# Side-chain replacements in a minibinder against an AfsR/SARP family regulator

The site on this bacterial AfsR/SARP family transcriptional regulator poses a mixed chemical problem: its tryptophans, leucines and other nonpolar residues lie among acidic side chains and an arginine. A binder must cover the former while accommodating the charges. All structures and outcomes here are computed by structure prediction rather than measured.

Target sequence: MLQAEVDLPGVRLTAAKSLEGHELTLEEIGTLSEDVLPGWHEEWATRAQDAFRLLRVQALEAACRSMAAAGHHDLAAQAGLAALAAEPLRESAADALICAHLLQGNRYEALRCYQEFARHLKDELGVRPDPALSERFDAIASSKAEQNGGEIPMSQTAEIEHLRGETVRDSRLPGR

Starting binder, 64 residues: SLKARIARKYDELVRLNRDKPGFDEFMSRIDEAIEEIFERFGSGSPIALFQVIVILEAAIEDSR

The two are predicted to dock like this:
Amino acid sequence: MLQAEVDLPGVRLTAAKSLEGHELTLEEIGTLSEDVLPGWHEEWATRAQDAFRLLRVQALEAACRSMAAAGHHDLAAQAGLAALAAEPLRESAADALICAHLLQGNRYEALRCYQEFARHLKDELGVRPDPALSERFDAIASSKAEQNGGEIPMSQTAEIEHLRGETVRDSRLPGR
Amino acid sequence: SLKARIARKYDELVRLNRDKPGFDEFMSRIDEAIEEIFERFGSGSPIALFQVIVILEAAIEDSR
């Protein structure tokens, strides 16, 4: 992880404060996902593009968390997806998106996001997600009956158990 | 304010470069970049102000 996310507290705080209390539109999420000054080749412009790439991921991740907490679930998911698109192996962005889906009550999408991130991490680096994220996945998968509060669609239940069976390293999945 | 910070960064950039060859051309490109951002998003946009600050800070760093 680059020290840039903590090396310049003034710059990082300014990015967060610039977006603090401001709900991002879908258009603004798209703007943060694009390079600044595309096609400019001066060294200062290239340096700005590089700095913006680092800062925008932090801004999108923070926006994902704050909009999810405020109940803007679709926008939160879009910000989290944009952060992951910019840095696909960034575990904190994956966690932000998973949390946004959980706050929306969308357990299936949270499990799907985890599995896609875990697969990408394995394919690129040959490692598993950190235990903190893996434990969150296990908690999601094992609490499905409590989350549904009543009727559980049989296809959703079976699909969740199938997904859990494909990614769990221990063999303590519930019987079919 | 973000606008006040931009003004101070711009003045610092001028001070760092006014005695260098190519100063007018360099500042013309900086002005063009800022104008492009403000034309696209508006000078009141927090995202536009954020982009301009990043540009000015990168230019200052490149000027040292």

The binder engages mainly through helix 2, which lies against target W40 and W44, and helix 3, which reaches target L32, A48 and F52. Each mutant is built on, and compared with, the best design so far, called the working design. Replacements always refer to the binder.

## A33T/I55W

The affinity of the A33T/I55W mutant is estimated to be far lower than that of the starting design. Binder A33 in helix 2 and I55 in helix 3 both originally touch target L37 and W44. Enlarging both may crowd this shared surface, but the mutant cannot be placed reliably, so its contacts are unknown.

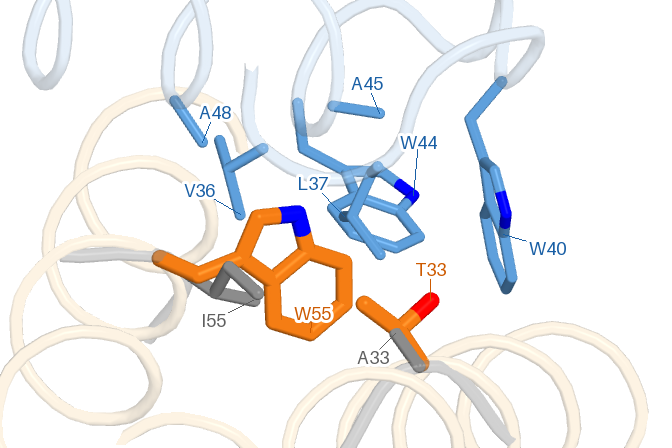
A33T/I55W overlaid on the earlier pose near target L37, W40 and W44, with old side chains gray, new ones orange and target residues blue. Dashes in these pictures mark polar contacts in a single prediction; the discussion ignores those that don't recur across predictions.

## P46E

With P46E, the interface is predicted to bind about as well as before. The proline in helix 3 only grazes target S18 and H22, whereas glutamate hydrogen bonds to S18. Such a bond may gain little over hydration, and binder V54 also loses target F52. The starting design is retained.

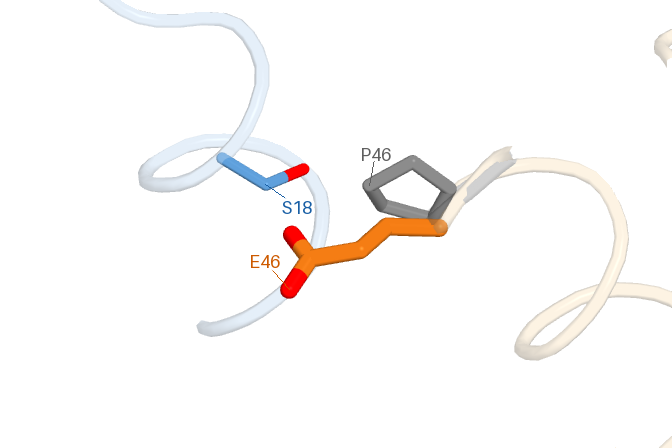
P46E beside target S18, with the old binder overlaid on the new pose.

## E61Y

Introducing E61Y leaves predicted affinity essentially unchanged. Both side chains rest against target R47 from late in helix 3, suggesting that this contact does not need a negative charge. The replacement is not kept.

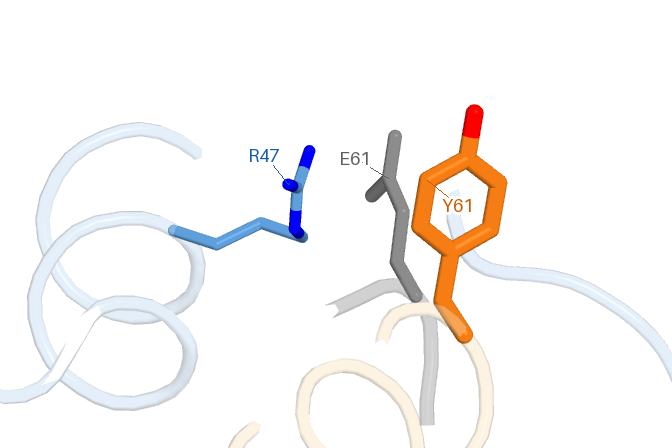
E61Y beside target R47.

## L2A/A33R/D62A

The modelled effect of L2A/A33R/D62A is to reduce binding. Binder R33 hydrogen bonds to the backbone of target V36 and touches P38, but gives up alanine's contacts with L37, W40 and W44. Binder A62 sheds both the salt bridge to target R47 and an unfavorable approach to E43, while position 2 is peripheral. The pose shifts, and the loss cannot be assigned to one replacement.

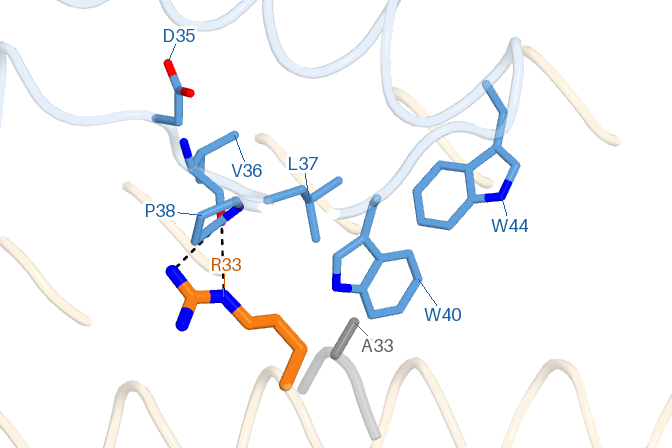
A33R among target V36, L37, P38, W40 and W44.

## A33F/I47L

Estimated affinity for A33F/I47L falls far below that of the working design. Beforehand, binder A33 sits against target L37, W40 and W44, and I47 in helix 3 against E28 and L32. No dependable pose emerges for the mutant. A phenyl ring may be too bulky at position 33, although a cost from leucine cannot be excluded.

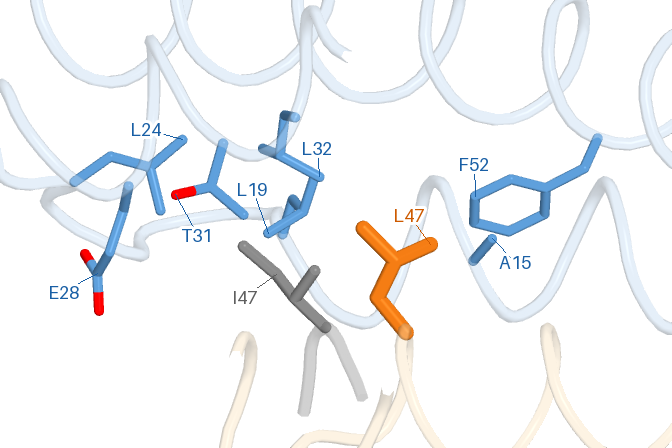
I47L near target L19, E28, T31, L32 and F52.

## L2N/E36Y/P46E

The L2N/E36Y/P46E interface is predicted to bind better. Binder E36 in helix 2 only skims target W40, whereas Y36 lies against L37 and P38, a nonpolar loop surface suited to a ring. Binder E46 meets target H22, N2 remains marginal, and I47 and F50 gain target L19. Since P46E alone makes little difference, tyrosine is a plausible contributor, though it is not tested separately. This mutant becomes the working design.

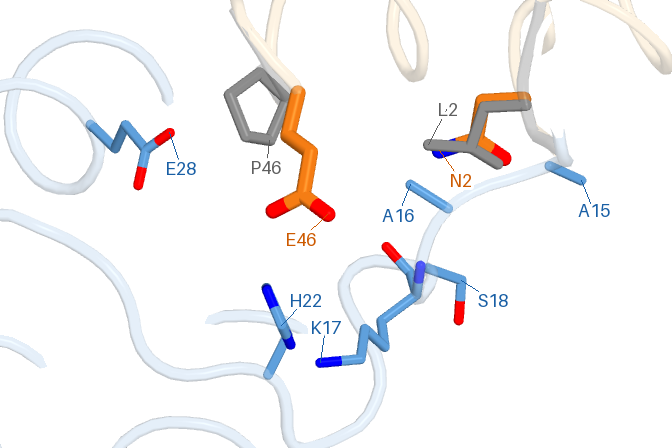
P46E and L2N near target S18, H22 and E28, with the old binder overlaid on the new pose.

## S1K/A4L/E46T

Introducing S1K/A4L/E46T has little effect on computed affinity. Binder positions 1 and 4 make no lasting target contact before or after, and T46 touches target H22 as glutamate does. Position 46 thus appears not to need a charge. The working design stands.

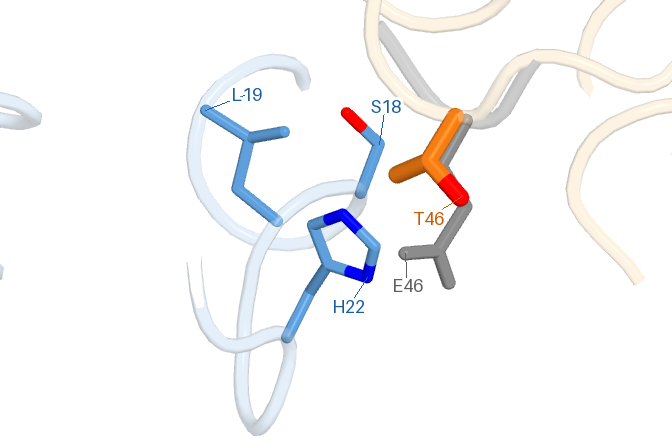
E46T near target S18, L19 and H22, with the old binder overlaid on the new pose.

## S45N/I55V

The predicted effect of S45N/I55V is to improve binding. Binder S45, in the loop before helix 3, has no persistent contact, but the longer asparagine reaches target T31 and hydrogen bonds to it. The smaller V55 keeps target L37 and W44 and adds A48. The pose shifts, bringing binder R29 against target W44 and I37 against L37, while I47 loses L19. Either replacement could be responsible, and both are carried forward.

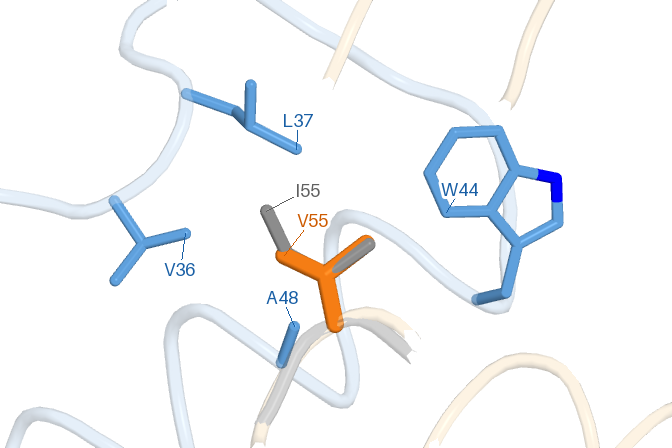
I55V among target V36, L37, W44 and A48, with the old binder overlaid on the new pose.

## V54I

The affinity of V54I is estimated to exceed that of the working design. Isoleucine retains valine's contacts with target A48 and F52, and its extra carbon probably fills this nonpolar space more fully. Elsewhere on helix 3, I47 gains target L19 and F52, and A58 gains L8. V54I joins the working design.

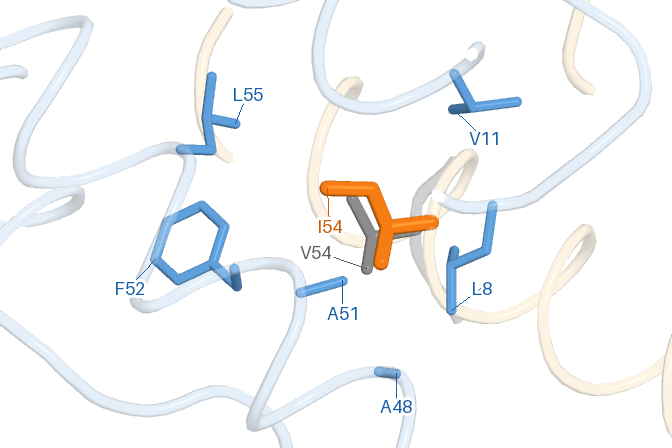
V54I near target L8, V11, A48, A51 and F52.

## R5E/N45S

With R5E/N45S, the interface is predicted to bind far worse. Reverting to serine removes the hydrogen bond and packing with target T31, and binder A58 loses target L8 and W44. Position 5 in helix 1 only brushes the target in either form. This points toward a role for N45, although the charge reversal on a binder facing an acidic site may also matter.

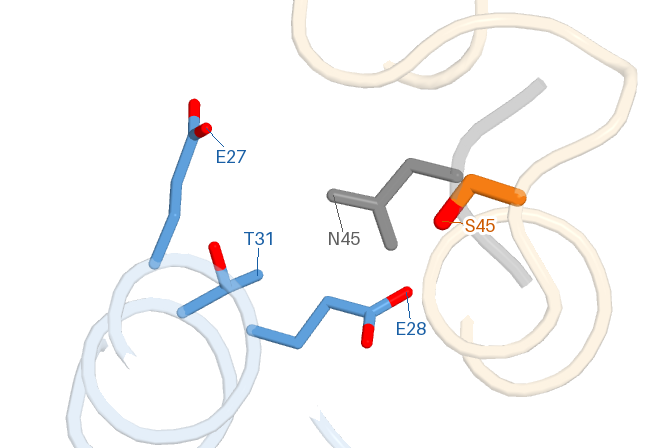
N45S near target E27, E28 and T31.

## I47M

Introducing I47M decreases predicted affinity. Methionine keeps target L19, E28, T31 and L32 but trades F52 for L24, and binder E61 loses its hydrogen bond to the backbone of target L8. The branched, less flexible isoleucine may fit this largely nonpolar pocket better, and it stays.

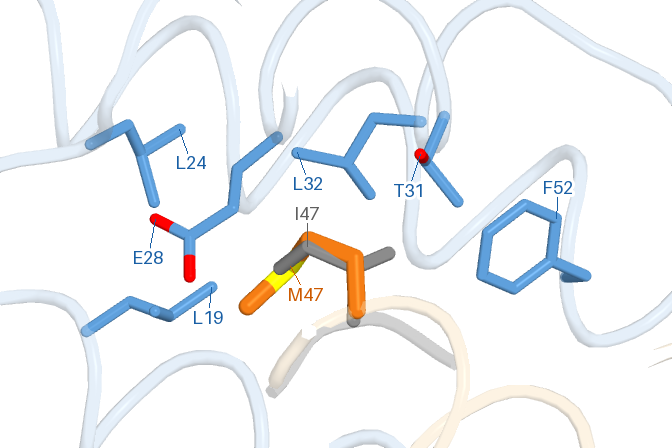
I47M among target L19, L24, E28, T31, L32 and F52.

## E57T

In the model, E57T does essentially nothing to binding. Threonine touches target D7, L8 and V11 from helix 3, just as glutamate does, and removing a negative charge near D7 brings no evident benefit. The working design keeps E57.

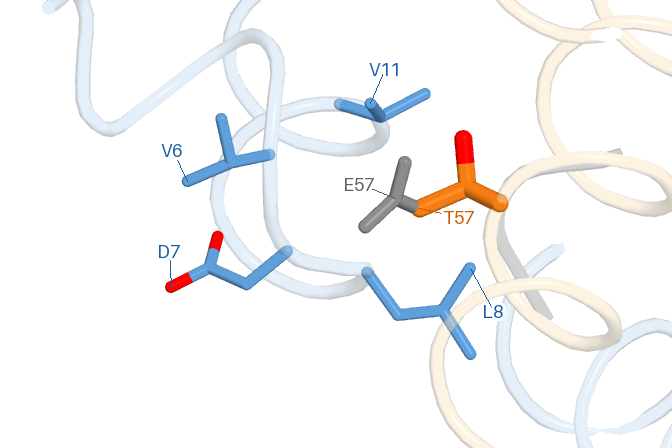
E57T near target D7, L8 and V11.

## R29Q/N45H/E46R

The R29Q/N45H/E46R mutant has a far lower estimated affinity than the working design. Binder R29 in helix 2 lies along target W40 and W44 and forms a salt bridge with E42, whereas the shorter, neutral glutamine scarcely reaches them. Binder H45 preserves the hydrogen bond to target T31, and R46 adds a salt bridge to E28. Losing R29 is therefore the likeliest cause, though not an isolated one.

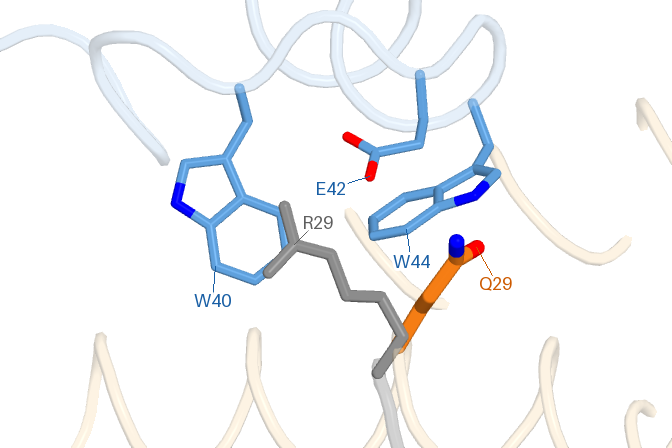
R29Q near target W40, E42 and W44.

## F41L/E46G/A58Y

The F41L/E46G/A58Y interface is computed to bind much worse. Binder Y58 reaches target A51 but loses alanine's contact with L8 and its backbone hydrogen bond to R47. Binder L41 keeps target T31 but not E34, and glycine removes a faint contact with E28. The pose shifts and binder N45 leaves T31, perhaps because tyrosine displaces helix 3, though all three replacements may contribute.

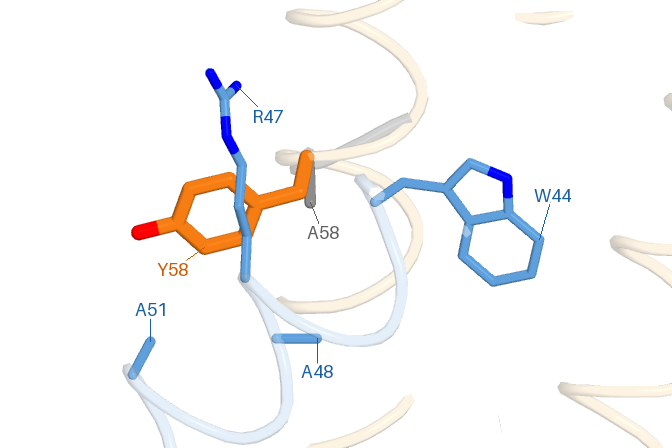
A58Y near target W44, R47, A48 and A51, with the old binder overlaid on the new pose.

## F41K/A58K

Introducing F41K/A58K sharply decreases predicted affinity. Lysine at the end of helix 2 abandons phenylalanine's contacts with target T31 and E34. Binder K58 loses target L8 and brings a positive charge close to R47. Again the pose shifts and binder N45 parts from T31. Lost packing and repulsion are both plausible causes.

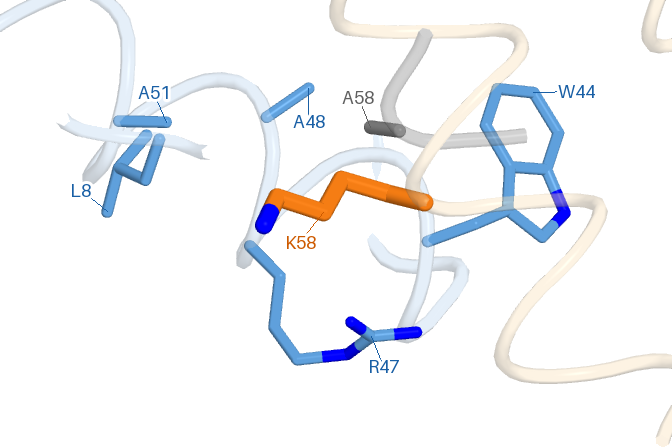
A58K near target L8, W44, R47 and A48.

## A58L

The expected effect of A58L is to reduce binding. Leucine touches target L8 and R47 but loses W44, A48 and the backbone hydrogen bond to R47. Binder I47 and F50 also lose target L19. This single replacement suggests that even uncharged bulk at position 58 keeps helix 3 from seating closely, so alanine stays.

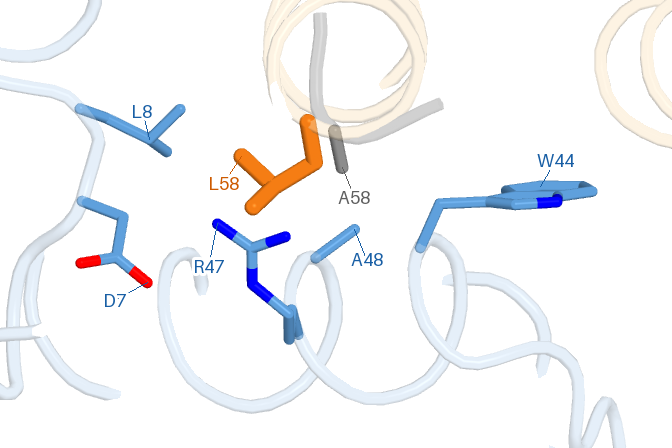
A58L near target L8, W44, R47 and A48.

## R29Y/R64K

The affinity of R29Y/R64K is estimated to be below that of the working design. Tyrosine makes only glancing contact with target W40, E42 and W44 and cannot form arginine's salt bridge. The terminal replacement loses just a faint contact with target V6, so position 29 is the more likely cause. Neither is kept.

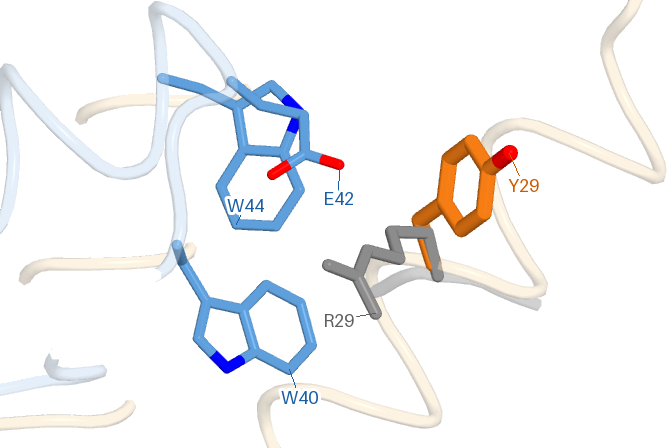
R29Y near target W40, E42 and W44.

## What the predictions favor at this site

The best design overall carries L2N/E36Y/S45N/P46E/V54I/I55V. It has a confidently modelled interface and is predicted to bind far better than the starting design.

Final binder: SNKARIARKYDELVRLNRDKPGFDEFMSRIDEAIEYIFERFGSGNEIALFQVIIVLEAAIEDSR

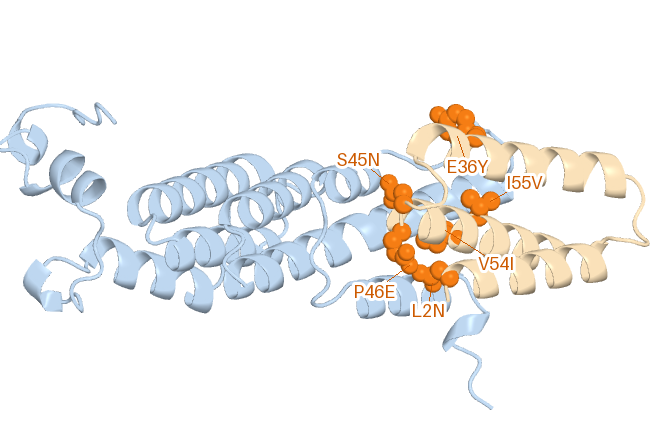
The final complex, with the target pale blue, the binder pale orange and side chains that differ from the start as orange spheres.

The predictions favor a close nonpolar fit around target L37, W40 and W44, supplied by binder F26, I30, A33, I37, V55 and A59. Along helix 3, they favor isoleucine at 47, against target L19, L32 and F52, and at 54, against A48 and F52, with alanine at 58. Aromatic residues at 36 and 41 cover the target's L37 and P38 and its T31 and E34, respectively.

The favored polar contacts join binder R29 to target E42 and binder N45 to target T31, although the evidence comes from combined replacements. Salt bridges from binder R40 to target E34 and binder D62 to target R47 are also present. Binder positions 46, 57 and 61 tolerate the single replacements tried.

The predictions disfavor added bulk at 58, methionine at 47 and, less certainly, larger residues at 33, tryptophan at 55, and the loss of R29 or F41. A new hydrogen bond or salt bridge does not by itself ensure better predicted binding.